Designing a minibinder against a Bacteroidota shikimate kinase

The target was shikimate kinase from Bacteroidota, possibly one domain of it: MTTNIFMIGMPSSGKSTLGRQLAKELNYEFIDLDKKIELAEGRKISEIFNLEGEEYFRKIETEHLKRIEPNSRLVIATGGGTPCNGNNMDFIKENGISVFLDVKPKKLEERMRNSKKNNRPLYNLESELLVDTLTKTYEDRIETYKRADIVIEGDTDANTILWILDAHFSKAVKDVI

The starting design was a 63-residue minibinder: ERERERERARLRAKGIAFARKVAREAGTPVLYVLFPTDDGKMYIGIFPFNSDTWTVWNVNELQ

The predicted pose of the binder on its target:
């Protein structure tokens, strides 16, 4: 198998962590698209947004995405907005198997808040605004994300994703209801 | 061993019942496949006839 695998979903859905583990199990290379962009630009994504704007970032994001060659034994974790710009989701579906990690906004907020508790104080009002922001973003993106070849609801692990991929490629006999 | 087999059967039945619910709500037949894991969990992948997408749930976490 040489088919590329794209991990898509909201921030903190586990795309990079699970994608890296999946790549190791498949003996594939792992690419974090956001980090690849930062390395090439010599700047953090936040700096690119602040100095050049979102339109510029989405342009270079698309350019880096579309340089990925098909059938290259890659697991690619995209940025949360990558599939939603232009025809990027069409490219992803044509360039490999897409896996959407469908983690709901409340769960995403819990993951983000737990990370912040390790490093700085929790602000309750900011937590409430965070959930609302995540919910609006999720609602704006869900129709694009659901175009993925595989949607995984809730928590998962790399071994489960491997089994799903194996069933997908083997054309396993499925029951009908 | 016998207890483990009974729990697996219970999870399969729960997964199949959920697939029937999905088919009713979507208004279309669905394909499904069940995936038991070594840690005693059960996953179900469901693929409605009107879709190009597999959706996968942890059966242990279904209502």
């Amino acid at each position: 198998m040489t088919t590329n695998i794209f991990m898509i979903g909201m921030p903190s859905s586990g795309k990079s962590t699970l994608g890296r583990q999946l790549a190791k199990e498949l003996n594939y290379e792992f690419i974090d698209l956001d980090k690849k962009i930062e390395l090439a630009e010599g700047r953090k994504i936040s700096e690119i947004f602040n100095l050049e704007g979102e339109e510029y970032f989405r342009k270079i994001e698309t350019e880096h995405l579309k340089r990925i060659e098909p059938n290259s034994r890659l697991v690619i974790a995209t940025g949360g907005g990558t599939p939603c710009n232009g025809n990027n989701m069409d490219f992803i579906k044509e360039n490999g198997i897409s896996v959407f990690l469908d983690v709901k906004p409340k769960k995403l907020e819990e993951r983000m808040r737990n990370s912040k508790k390790n490093n700085r104080p929790l602000y309750n009002l900011e937590s409430e605004l965070l959930v609302d922001t995540l919910t609006k973003t999720y609602e704006d993106r869900i129709e694009t994300y659901k175009r993925a070849d595989i949607v995984i609801e809730g928590d998962t692990d790399a071994n489960t994703i491997l089994w799903i991929l194996d069933a997908h490629f083997s054309k396993a006999v499925k029951d009908v209801i | 061993e016998r207890e483990r087999e009974r729990e697996r059967a219970r999870l399969r039945a729960k997964g199949i019942a959920f697939a029937r619910k999905v088919a009713r709500e979507a208004g279309t037949p669905v394909l499904y496949v069940l995936f038991p894991t070594d840690d005693g969990k059960m996953y179900i992948g469901i693929f409605p006839f009107n879709s190009d997408t597999w959706t996968v749930w942890n059966v242990n976490e279904l209502q």

No binding experiments back this account; its structures and outcomes are all predictions.

The first round changed the binder's Asp38 to Glu, and the ranking hardly moved. Neither side chain made steady contact with the target from this loop, so the extra length seemed to offer nothing. The starting design was kept.

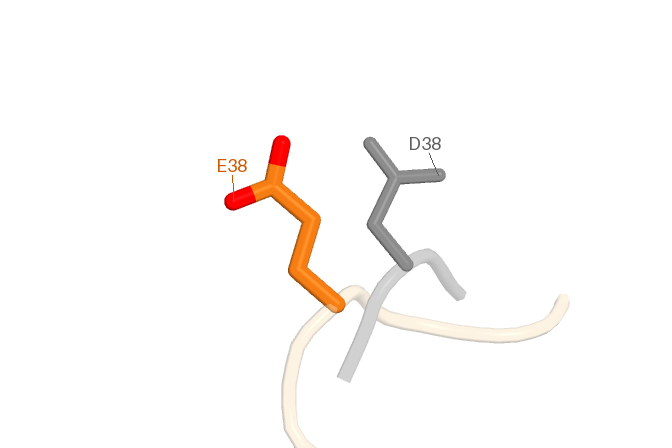
Asp38 to Glu, with no target residue near enough to draw; in the close-ups, old side chains are gray, new ones orange and target residues blue. Here and below, any dashes link polar atoms that lie close in one sampled model; the text follows the consensus of the predictions, so the two can differ.

Round two, Ile16 to Leu in the binder's helix, left predicted affinity about the same. Both isomers only grazed Ile177, the last residue of the target chain. Contacts shifted elsewhere, with binder Trp54 trading target Lys174 for Ile164, but the replacement was not adopted.

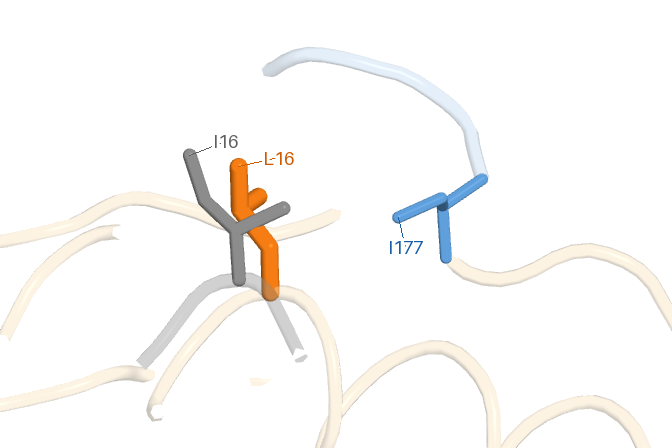
Ile16 to Leu beside target Ile177.

Next came Val30 to Asp, in the binder's first strand, which ranked far lower. Valine had made a backbone hydrogen bond with target Ile177, while the variant could not be placed on the target with confidence. Aspartate is a poor strand former and may have unsettled that pairing.

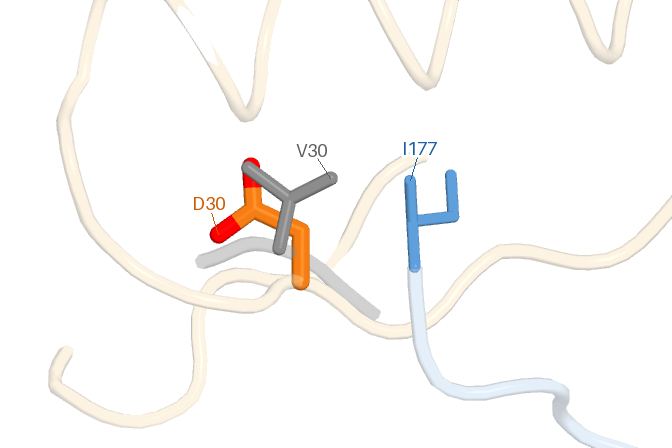
Val30 to Asp near target Ile177.

Round four tried Val30 to Glu, which underperformed in silico, though less severely than aspartate. Again no reliable complex emerged. Glutamate generally fits strands better than aspartate does, but both lack the compact, branched, nonpolar shape that probably helped valine hold the backbone against target Ile177.

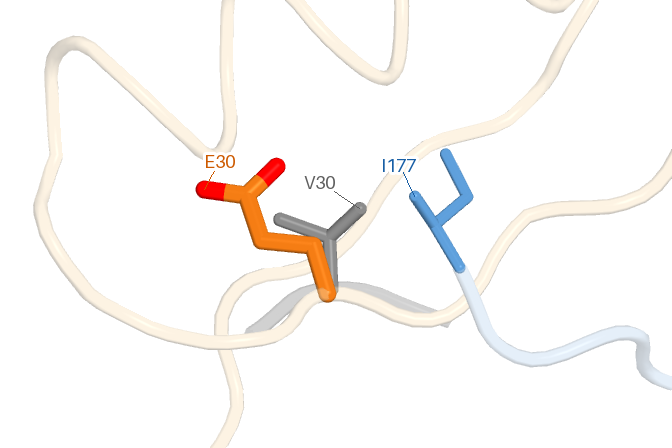
Val30 to Glu near target Ile177.

With Ala19 to Tyr in round five, predicted affinity decreased. This helix alanine had only brushed target Ile177, and the tyrosine variant's position on the target was uncertain. There may have been too little room for a ring in place of a methyl group.

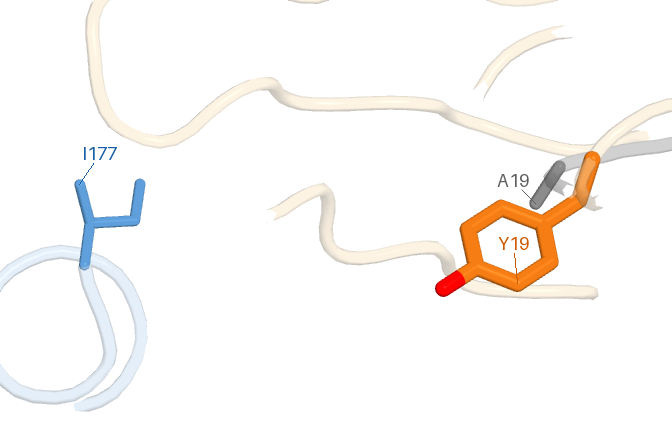
Ala19 to Tyr alongside target Ile177.

In round six, Ile16 to Trp was disfavored by the calculation. The faint contact with target Ile177 gave way to a complex that could not be modelled reliably. Since leucine had been tolerated here, tryptophan's bulk was a plausible cause.

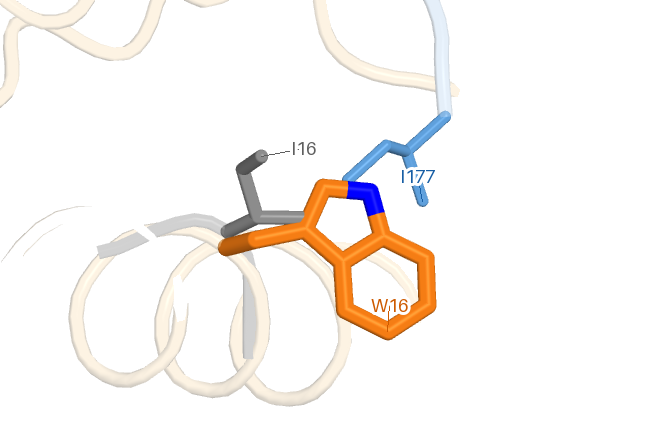
Ile16 to Trp alongside target Ile177.

Round seven changed Leu31 to Ile in the first strand, and the variant outperformed the starting design in silico by a wide margin. Both residues rested against target Lys174, so the differences lay elsewhere. Binder Val33 now also met Lys174, and Trp54 reached Ile164 and Ala167 on a target helix, while Phe35 lost Ile164 and Thr55 lost Glu153. Isoleucine branches next to the backbone and favors strands, which may have seated the binder's sheet better. This became the best design so far.

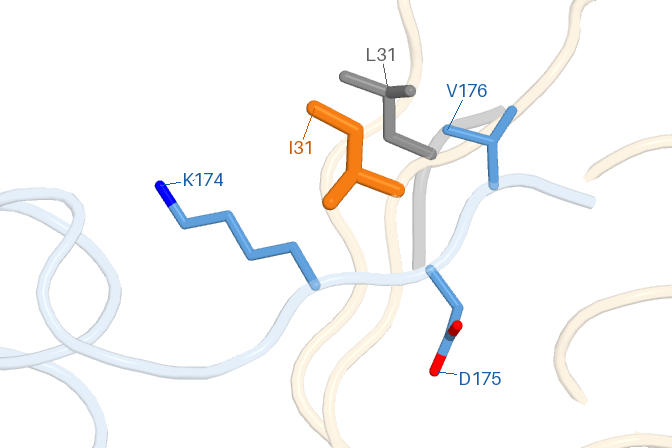
Leu31 to Ile with target Lys174, Asp175 and Val176.

Building on that design, round eight tested Thr53 to Ile, and predicted affinity fell sharply. From a binder loop, threonine had hydrogen-bonded to the backbone of target Ala148 and leaned on Ile150 and Val151. The variant had no dependable binding position. Isoleucine keeps the branching but lacks the hydroxyl, suggesting that the polar link mattered.

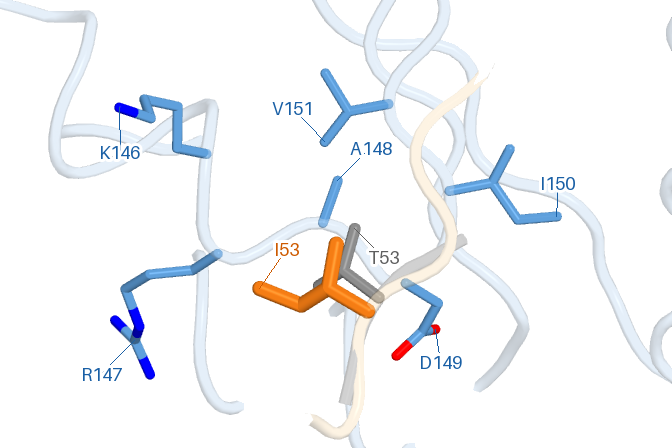
Thr53 to Ile beside target residues Lys146 through Val151.

Phe35 to Met, in round nine, ranked level with the best design so far. From the first strand, methionine touched target Thr160 and Trp163 just as phenylalanine had. An aromatic ring was apparently not essential, but with no clear gain, phenylalanine stayed.

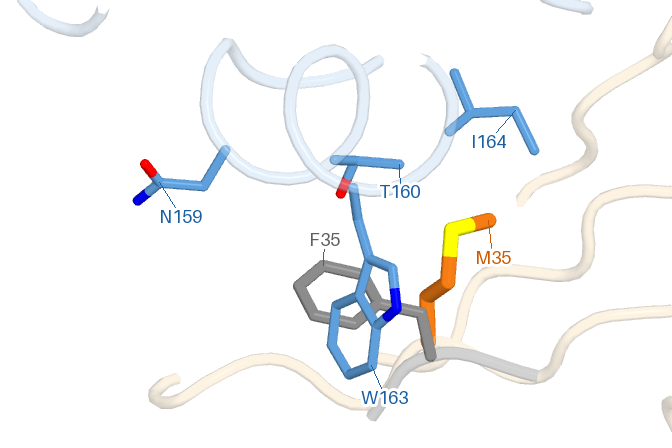
Phe35 to Met facing target Asn159, Thr160, Trp163 and Ile164.

Round ten brought Arg20 to Phe, which ranked far lower. The helix arginine had lain against target Ile177, whereas the variant gave no trustworthy arrangement of the two chains. A rigid ring may have fitted this spot less well than a flexible, polar side chain.

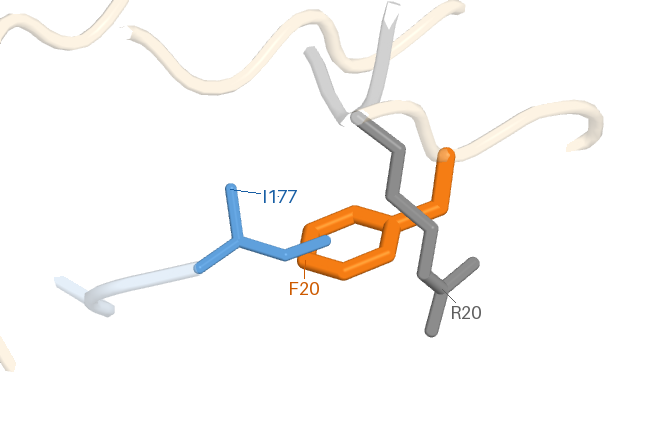
Arg20 to Phe near target Ile177, with the variant laid onto the earlier design's pose.

In round eleven, Val56 to Ile in the binder's third strand was strongly disfavored by the calculation. Isoleucine kept valine's backbone hydrogen bonds to target Val151 and Glu153 and its packing against Ile152 and Ile164. However, binder Trp54 lost touch with target Ile164 and Ala167, and binder Glu61 came near the like-charged target Asp155. The added carbon may have nudged the binder out of a snug fit.

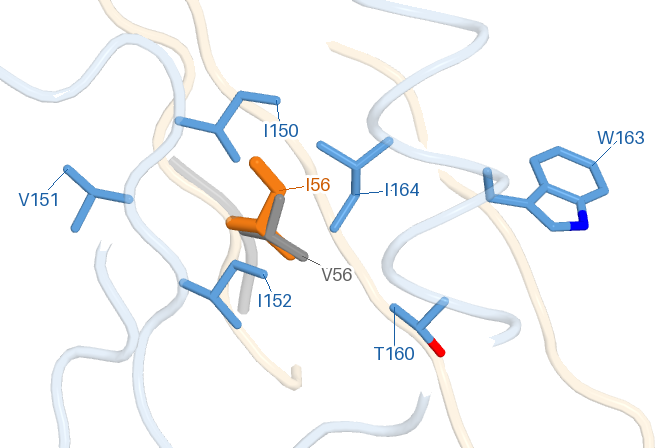
Val56 to Ile among target Ile150, Val151, Ile152, Thr160, Trp163 and Ile164.

Round twelve, Tyr32 to Lys, produced a large decrease in predicted affinity. In the first strand, tyrosine had formed a backbone hydrogen bond with target Asp175 and covered both Asp175 and Ile177. Lysine met Val173 instead. Binder Val33 also lost target Trp163 and Lys174, and Val56 lost Ile152, suggesting that tyrosine had helped align the wider interface.

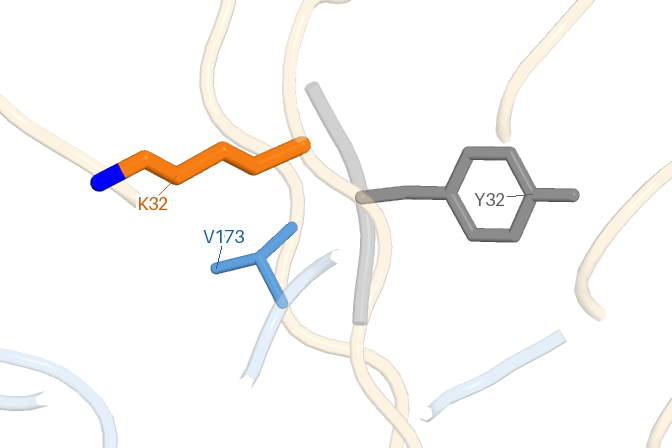
Tyr32 to Lys near target Val173, with the old binder laid onto the new pose.

Round thirteen made the replacement Arg20 to Glu, and predicted affinity increased. Glutamate lay against target Ile177 as arginine had, and binder Val56 gained contact with target Trp163. Like arginine and unlike phenylalanine, glutamate is flexible with a charged tip, but the contacts did not explain why reversing the charge helped. Glu20 joined Ile31 in the best design so far.

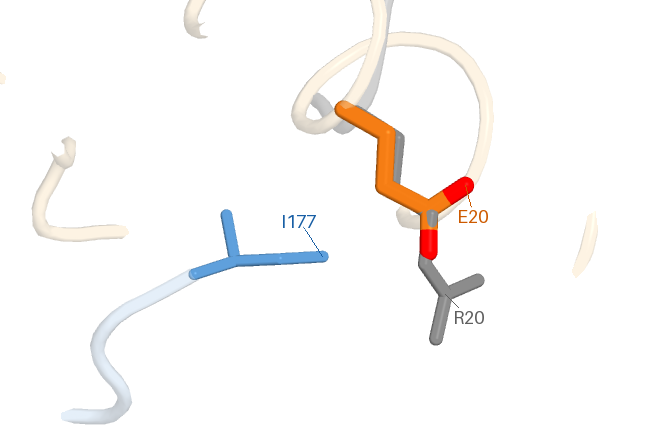
Arg20 to Glu beside target Ile177.

Phe35 to Arg followed in round fourteen and ranked higher. In the preceding design, phenylalanine had touched target Trp163. Arginine kept that contact, reached Asn159 and hydrogen-bonded to Thr160, although binder Trp54 lost target Ile150. Its long stem could pack much as phenylalanine and methionine had, while its polar tip offered something they lacked, a likely source of the gain. Arg35 was carried forward.

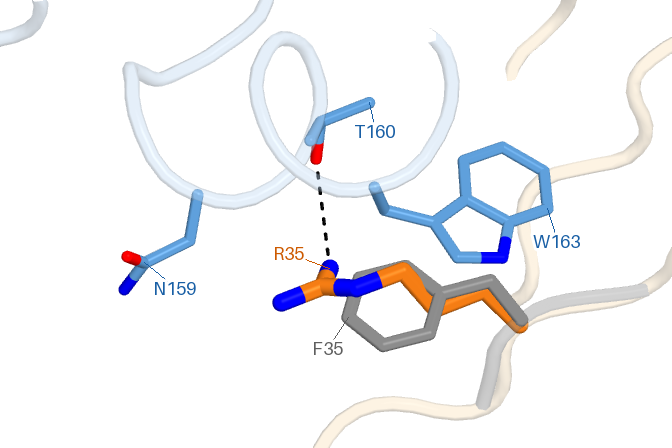
Phe35 to Arg with target Asn159, Thr160 and Trp163.

In round fifteen, Tyr32 to Pro underperformed heavily in silico. Tyrosine's backbone bond to target Asp175 and its packing on Asp175 and Ile177 vanished, leaving proline without a lasting contact. Binder Val33 lost target Lys174 too. Proline lacks both the ring that lysine had failed to replace and the backbone NH used in strand pairing.

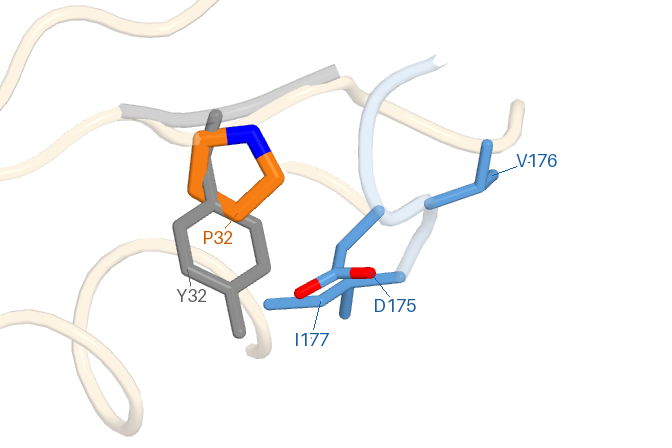
Tyr32 to Pro opposite target Asp175, Val176 and Ile177.

Round sixteen tested Val30 to Phe, which ranked far below the best design so far. Phenylalanine pressed against target Ile177 but lost valine's backbone hydrogen bond to it, and binder Thr53 slipped off target Val151. Together with the acidic variants, this suggested that valine's small, branched shape mattered, beyond simply being nonpolar.

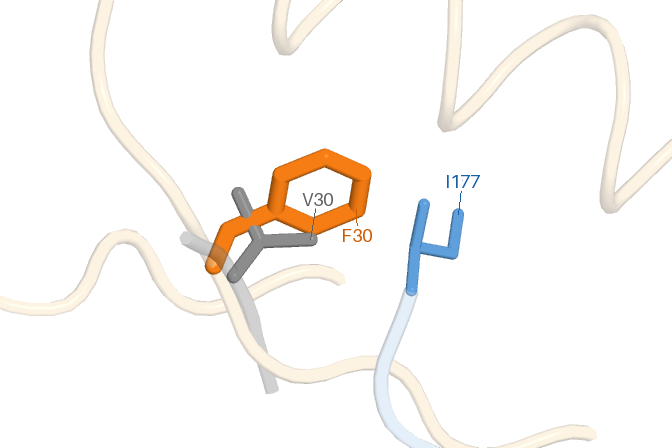
Val30 to Phe against target Ile177.

In round seventeen, Tyr43 to His in the binder's second strand made little difference to predicted affinity. Both rings rested on target Thr160 and Trp163, so the smaller one seemed able to do the same job. Tyrosine was retained.

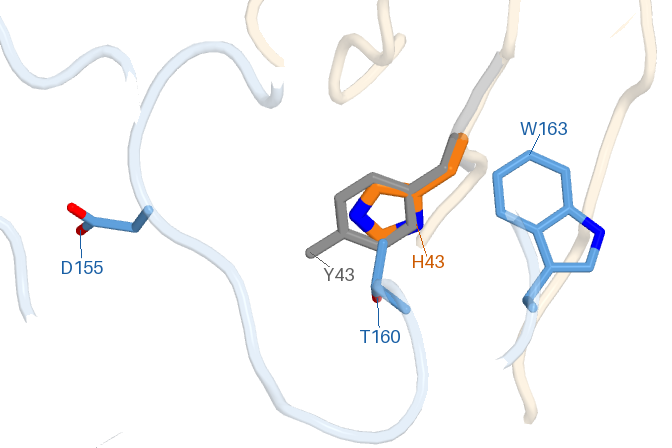
Tyr43 to His near target Asp155, Thr160 and Trp163.

The best design overall came from round fourteen and combined Leu31 to Ile, Arg20 to Glu and Phe35 to Arg. It ranked far higher than the start and had a confidently predicted interface.

Its sequence was: ERERERERARLRAKGIAFAEKVAREAGTPVIYVLRPTDDGKMYIGIFPFNSDTWTVWNVNELQ

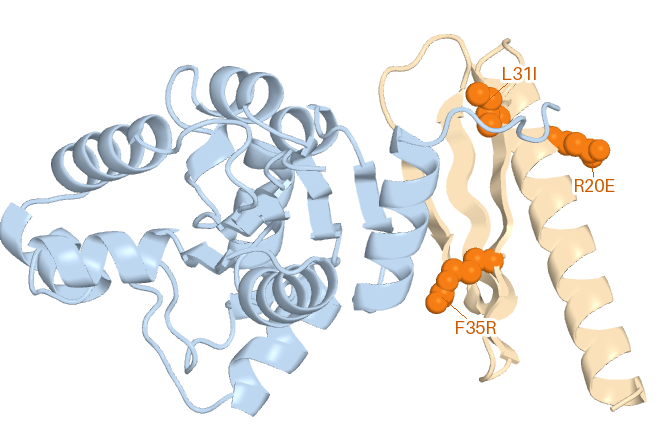
The final complex, with the target pale blue, the binder pale orange and the side chains that differ from the start as orange spheres.

For this target, the predictions favored a binder that paired its backbone with two stretches of the chain. Binder Val30 and Tyr32 hydrogen-bonded to Ile177 and Asp175 in the target's tail, while binder Trp54 and Val56 paired with target Asp149, Val151 and Glu153. The preferred side chains were branched and nonpolar at binder positions 30 and 31, specifically valine and isoleucine, with tyrosine at 32 to cover the tail. Threonine was preferred at 53, where it bonded to the backbone of target Ala148.

The neighboring target helix supplied a packing surface. Binder Trp54 lay against its Ile164, Ala167 and His168, binder Val33 and Val56 met Trp163, and either tyrosine or histidine served at binder position 43. At binder position 35, the calculations favored arginine, which combined packing with a hydrogen bond to target Thr160. At position 20, beside target Ile177, they favored glutamate.

The predictions argued against large rings at binder positions 16, 19, 20 and 30, acids at 30, lysine or proline at 32, a nonpolar isoleucine at 53, and even the single extra carbon of isoleucine at 56.